# Shaping a minibinder against a Devosia response regulatory domain

A methionine on a strand of the target, flanked by two helical methionines and bordered by arginines, marked the site studied here. The target was a response regulatory domain-containing protein from an unclassified Devosia, possibly represented by a single domain.

Target sequence: MQEPARILVVDDDINVLREAERIIRSAGHVPMSIGAPQAALQMARSMAPSVILLDVLMPGFDGWDVLAALRADPQTGDIPVIMICMLGEHSDALAAGAAGSVNKPLQAAAVSAEISRVLAHAMLRQTLRA

Starting minibinder: SESEPTLTKHKVENDAGEDVVVYLFSFTDKDKDGDDTTIYVAFVSDDDEDFLESKDLRSVYDIEDDDDDNTLYAYYYDDDDEEVEVKIDLD

Co-folded model of the target and the binder:
Amino acid sequence: MQEPARILVVDDDINVLREAERIIRSAGHVPMSIGAPQAALQMARSMAPSVILLDVLMPGFDGWDVLAALRADPQTGDIPVIMICMLGEHSDALAAGAAGSVNKPLQAAAVSAEISRVLAHAMLRQTLRA
Amino acid sequence: SESEPTLTKHKVENDAGEDVVVYLFSFTDKDKDGDDTTIYVAFVSDDDEDFLESKDLRSVYDIEDDDDDNTLYAYYYDDDDEEVEVKIDLD
């Protein structure tokens, strides 16, 4: 395990937030969860996370719209986003510009592997740009 | 594109008698009637670092605003999965 990364989780469901935090912490990373999706953009700007886990379905909010807003913003557009999806939405997540996806119910091995893959890819991109 | 959140740091004692640090983010939004409302996001840590340096954060999952006392009541889970309350004086 490399250096701990700060990982933002956006979901209005406390059970999903707690499970994601448990998985992230067990993988050696620092979870930061918000249950208020309307705060996602401003908090991503302030928290400077290395990865964002973003739920697709949140009452009153469309996770795809939140993803679009994050990608359009110059301060957050380079932060890789992993969508928390229902089964079968991985291709949709990639087409929308997410770096990856995981399915509900969250499985520790799948979530940890996707985080690691996305972090490794982001570090390579930063190195090649520099 | 909204205003950037204000971050404040509070050293408080939680209801389990433990000293903790609360990182409180606040920003203004509009409610459904078009009136200003304040949105709060908070994190709790046992360490006393700057927010971006902390490696032991617990997310606050619920915040109740007591307007009469200018006080927030924030709720999170500790390492033992016990619900814990912290009281944050905004004065």

All structures and binding effects described here were computed, and none was measured.

Initially, binder Phe25, Phe43 and Phe51 covered the patch formed by target Met32, Met43 and Met47, while a binder loop ran past target Arg6, Arg25 and Glu21. Each candidate added binder mutations to the running best and was compared with it. Mutations were carried forward only where stated.

## The loop and the neighbouring strands

The first candidate, arginine 58 to glutamate with tyrosine 61 to phenylalanine, was predicted to be neutral. Position 58 exchanged repulsion from target Arg25 for a salt bridge, but now lay near the like charge of target Glu21, so the effects may have cancelled. Either ring at position 61 rested on target Ile14.

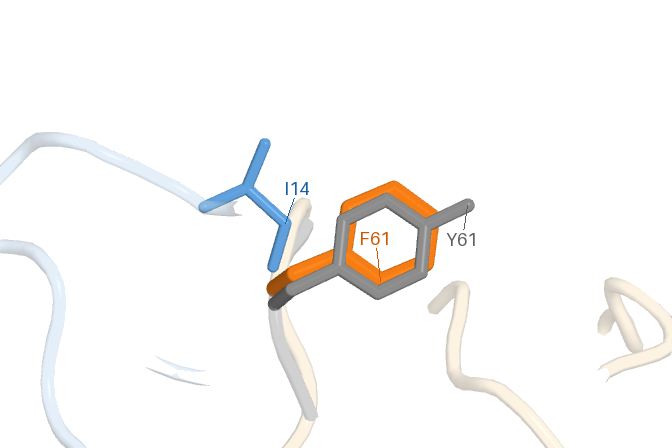
Tyrosine 61 to phenylalanine beside target Ile14, with the old side chain gray, the new one orange and the target blue. Each close-up shows one of several predicted models, with close polar atoms joined by dashes; the text counts only contacts that most of the models share.

Combining serine 1 to glutamine, lysine 55 to leucine, leucine 57 to tryptophan and tyrosine 61 to methionine left predicted affinity about the same. Binder Leu55 and Trp57 gained packing against target Val30, and Met61 spread along the helix bearing target Ile14. Binder Phe51, however, left target Met32, perhaps offsetting these additions.

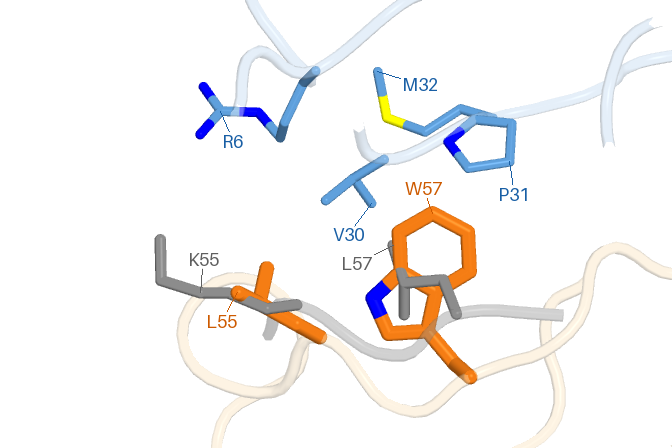
Leucine 57 to tryptophan and lysine 55 to leucine near target Val30, Pro31 and Met32.

Valine 41 to serine with serine 54 to alanine was also predicted to be neutral. Looser contact between position 41 and target Met43 appeared tolerable. Position 54 kept its hydrogen bond to target Arg6, which used the binder's backbone and needed no hydroxyl.

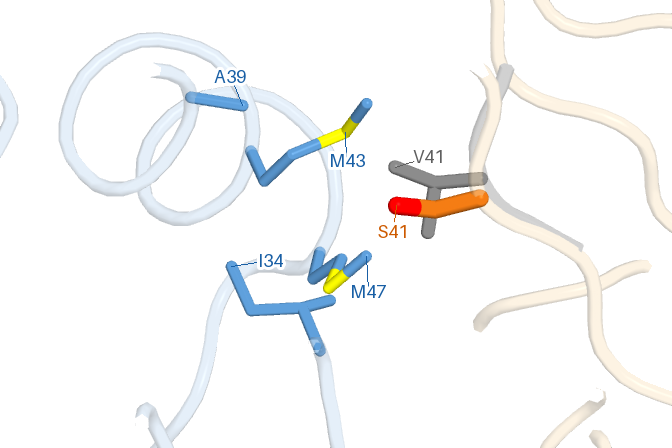
Valine 41 to serine beside target Ile34 and Met43.

Phenylalanine 43 to asparagine, lysine 55 to arginine, leucine 57 to valine and tyrosine 77 to glutamine together gave a far poorer predicted binder. Position 43 lost target Met47, and position 57 lost target Met32. Reduced cover of these nonpolar side chains was a likely cause, although no mutation was isolated.

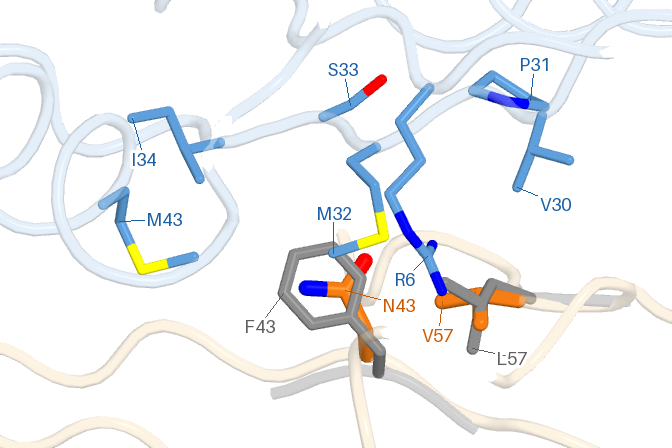
Leucine 57 to valine and phenylalanine 43 to asparagine around target Val30, Met32 and Met43.

With phenylalanine 25 to aspartate, phenylalanine 51 to methionine, leucine 52 to alanine and tyrosine 77 to glutamate, predicted affinity decreased. Binder Asp25 placed a presumably costly charge against target Met43, and Met51 lacked the former ring's contact with target Met32. Binder Glu77 formed a salt bridge to target Arg18, but binder Asp81 lost its own.

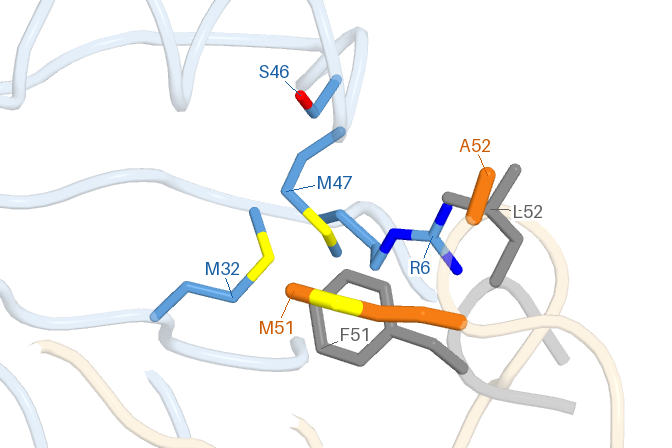
Phenylalanine 51 to methionine and leucine 52 to alanine near target Arg6, Met32 and Met47.

Leucine 52 to glutamate with aspartate 69 to threonine was predicted to be beneficial, and both entered the running best. Position 52 gave up target Met47 and only grazed target Arg6, while position 69 had no lasting contact in either form. Attraction to the arginine may have helped, but the contacts offered no clear explanation.

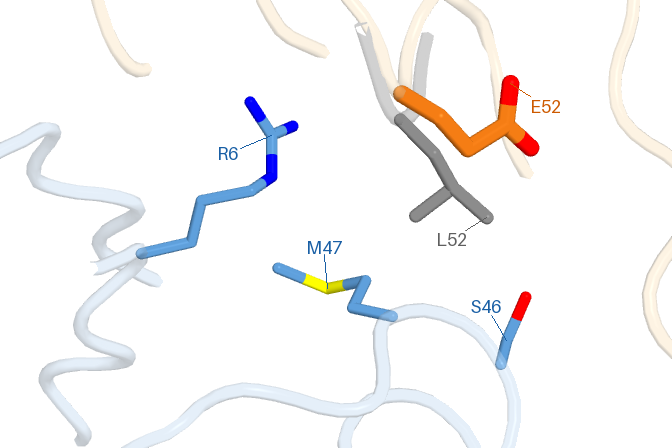
Leucine 52 to glutamate near target Arg6 and Met47.

## The methionine patch and its margins

The candidate carrying phenylalanine 25 to glutamate and phenylalanine 43 to tryptophan was predicted to bind much more weakly. The larger ring shifted from target Met32 and Met47 to target Ile34 and Met43, and binder Leu57 also lost Met32. A new hydrogen bond to the backbone of target Ser33 apparently could not compensate for these losses and for a carboxylate against Met43.

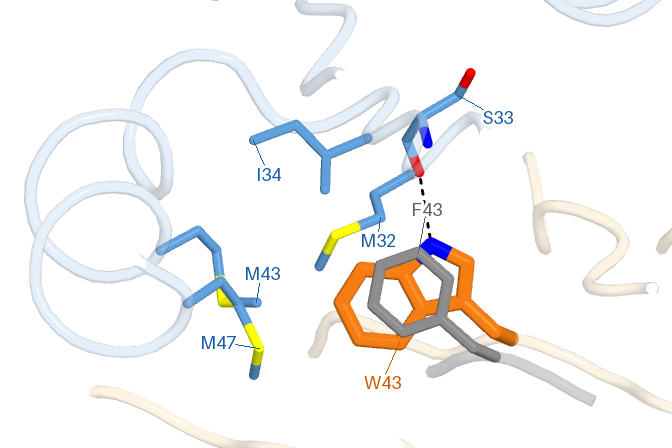
Phenylalanine 43 to tryptophan among target Met32, Ser33, Ile34, Met43 and Met47.

Leucine 57 to isoleucine with arginine 58 to phenylalanine made little difference to predicted affinity. Isoleucine covered target Val30 and Met32, as leucine did in the running best. Position 58 surrendered only a marginal contact with target Arg25.

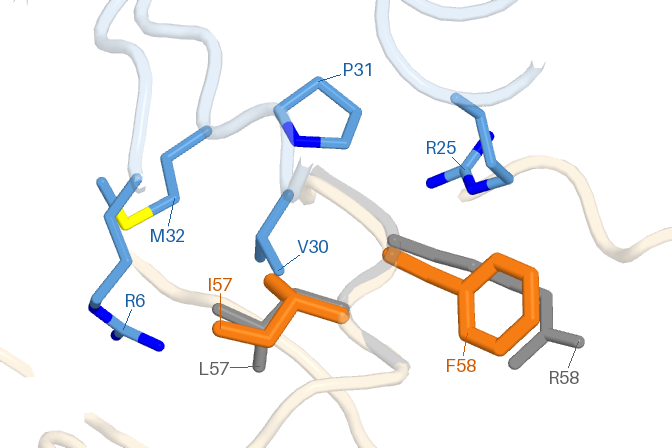
Leucine 57 to isoleucine and arginine 58 to phenylalanine near target Arg25, Val30 and Met32.

Glutamate 2 to serine, serine 54 to asparagine, leucine 57 to isoleucine and glutamate 83 to lysine produced a better predicted binder, which became the running best. Positions 54 and 57 kept their contacts, position 2 remained peripheral and position 83 stayed unengaged. Binder Lys55 newly leaned on target Pro4, a possible contribution that could not be traced to one mutation.

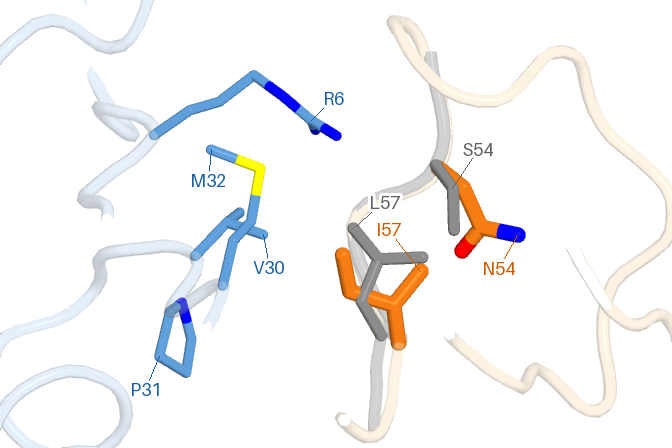
Leucine 57 to isoleucine and serine 54 to asparagine near target Arg6, Val30 and Met32.

Together, phenylalanine 25 to arginine, phenylalanine 27 to isoleucine, asparagine 54 to methionine and isoleucine 57 to methionine were predicted to be deleterious. Position 25 gained hydrogen bonds to target Gln42 and Ser46 but lost target Met47. Position 57 released target Val30, and binder Pro5 and Phe51 also shed contacts, suggesting that the polar gains did not repay the lost packing.

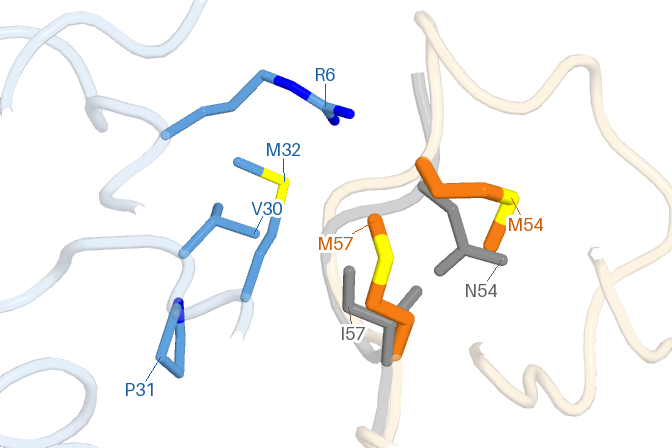
Isoleucine 57 to methionine and asparagine 54 to methionine near target Arg6, Val30 and Met32.

## The flanking helices and the strand between them

With serine 3 to threonine, phenylalanine 27 to tyrosine, alanine 74 to glycine and tyrosine 77 to phenylalanine, predicted affinity increased, and all four were carried forward. Position 27 still lay against target Ala39 and Gln42, and position 77 against target Ile14 and Arg18. Positions 3 and 74 had little or no contact. Apart from new packing of binder Arg58 against target Arg25, the contacts left the gain unexplained.

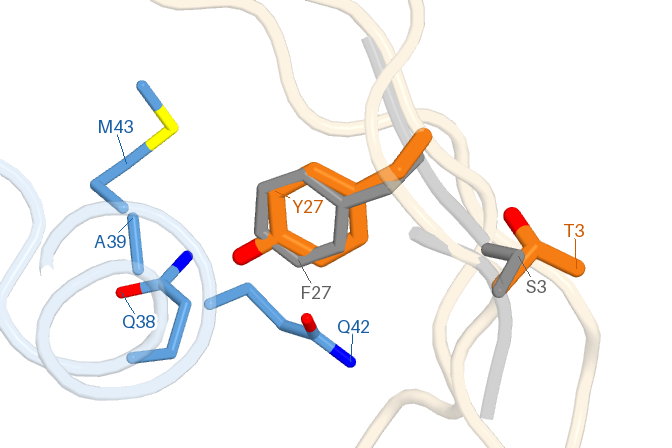
Phenylalanine 27 to tyrosine and serine 3 to threonine beside target Ala39 and Gln42.

Aspartate 29 to asparagine, phenylalanine 43 to valine, lysine 55 to methionine and tyrosine 61 to serine were jointly predicted to be strongly deleterious. Target Met47 lost contact with binder positions 25, 43 and 51, suggesting that the rings supported one another. Binder Ser61 also lacked tyrosine's packing on target Ile14 and Leu17 and its hydrogen bond to target Glu21. Contacts at positions 29 and 55 were unchanged.

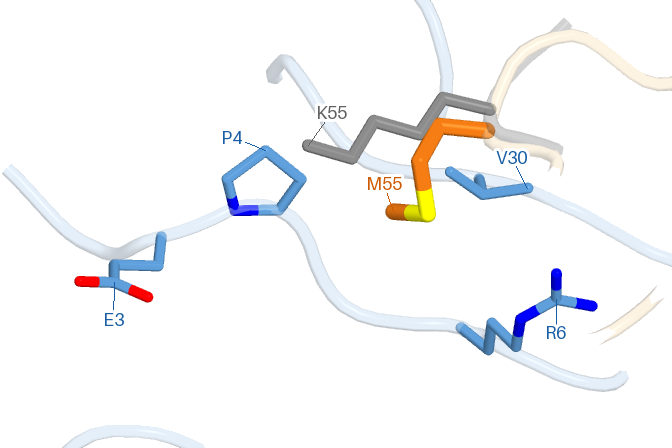
Lysine 55 to methionine beside target Pro4 and Val30.

Aspartate 29 to leucine with isoleucine 57 to valine gave a far poorer predicted binder. Binder Leu29 gained contact with target Gln38, but Val57 no longer reached target Val30 or Met32, despite keeping its backbone hydrogen bond. As in the earlier candidate with valine here, the side chain was probably too short.

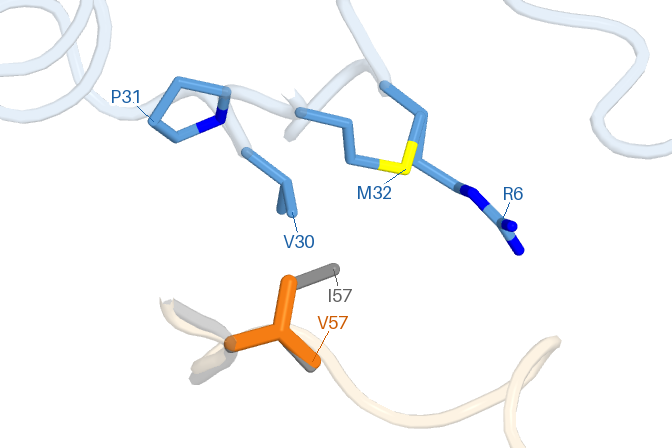
Isoleucine 57 to valine beside target Val30 and Met32.

The combination of phenylalanine 25 to tyrosine, isoleucine 39 to valine, glutamate 52 to aspartate and lysine 55 to phenylalanine was predicted to be neutral. Binder Tyr25 preserved aromatic cover of target Met43, Ser46 and Met47, and binder Phe55 met target Pro4 and Val30 as lysine had. The other two positions remained marginal.

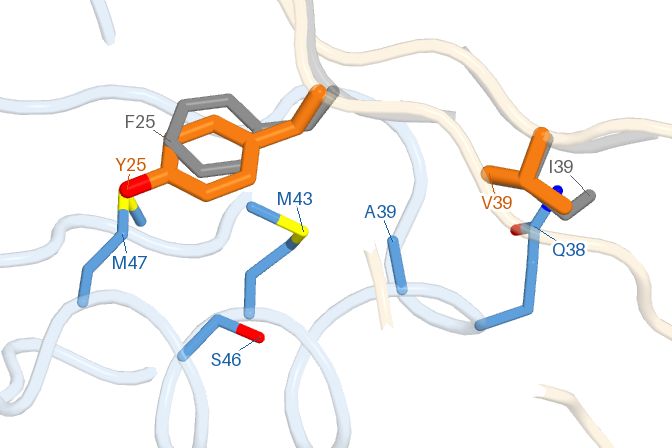
Phenylalanine 25 to tyrosine and isoleucine 39 to valine near target Ala39, Met43 and Met47.

A candidate with threonine 3 to glutamine, tyrosine 27 to threonine, asparagine 54 to tryptophan and arginine 58 to serine was predicted to bind far more weakly. Position 27 lost its packing against target Ala39 and Gln42, and position 58 withdrew from target Arg25. Binder Trp54 lacked the backbone hydrogen bond to target Arg6, perhaps because its bulk displaced the loop. Any of these losses could have contributed.

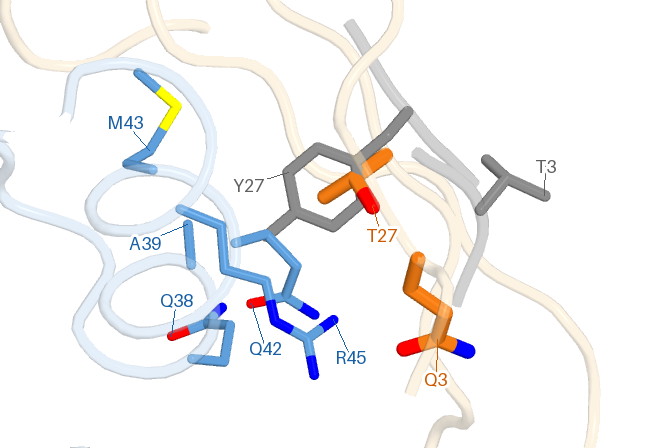
Tyrosine 27 to threonine and threonine 3 to glutamine beside target Ala39 and Gln42.

Phenylalanine 51 to leucine, lysine 55 to arginine, arginine 58 to tyrosine and tyrosine 61 to glutamine left predicted affinity essentially unchanged. Binder Leu51 lost target Met32 but retained Met47, and positions 55 and 58 kept their packing. Binder Gln61 gave up target Leu17 and Glu21 for a possibly compensating hydrogen bond to target Ser33.

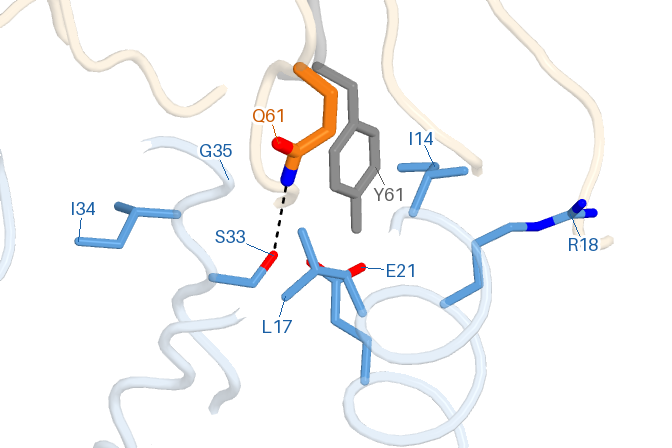
Tyrosine 61 to glutamine among target Ile14, Leu17, Glu21 and Ser33.

## The interface as a whole

The best design overall arose from the eleventh candidate and was predicted to bind far more tightly than the starting minibinder.

Final sequence: SSTEPTLTKHKVENDAGEDVVVYLFSYTDKDKDGDDTTIYVAFVSDDDEDFEENKDIRSVYDIEDDDDTNTLYGYYFDDDDEKVEVKIDLD

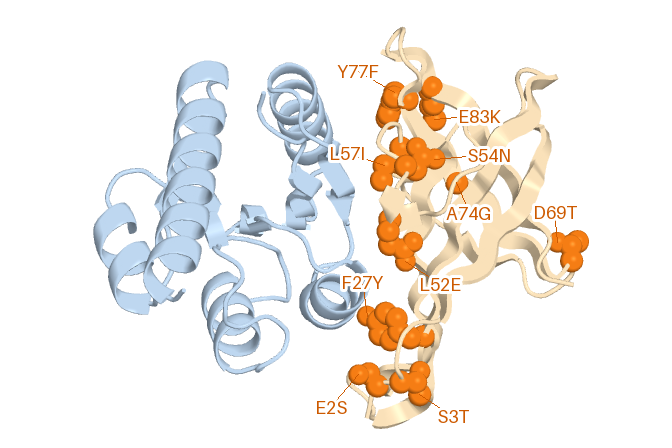
The final complex, with the target pale blue, the binder pale orange and side chains differing from the start as orange spheres.

The predictions favored continuous nonpolar cover of target Met32, Met43 and Met47. This came from phenylalanine at binder position 43, phenylalanine or tyrosine at 25, and phenylalanine or leucine at 51. Position 57 suited leucine or isoleucine, long enough to reach target Val30 and Met32, and tolerated tryptophan.

Around that core, they favored aromatic rings at binder positions 27 and 77, and a side chain at 61 large enough to pack against target Ile14. The best design also retained backbone hydrogen bonds to target Arg6 and Arg25, bonds from binder Ser59 to target Glu21 and Ser33, and salt bridges from binder Asp81 to target Arg18 and Arg22. Binder positions 55 and 58 accepted varied chemistry.

Because mutations came in groups, the cautions remained inferences. The predictions argued against a charge at binder position 25, replacement of Phe43, valine at 57 and, more tentatively, small polar residues at 27 or 61 and tryptophan at 54.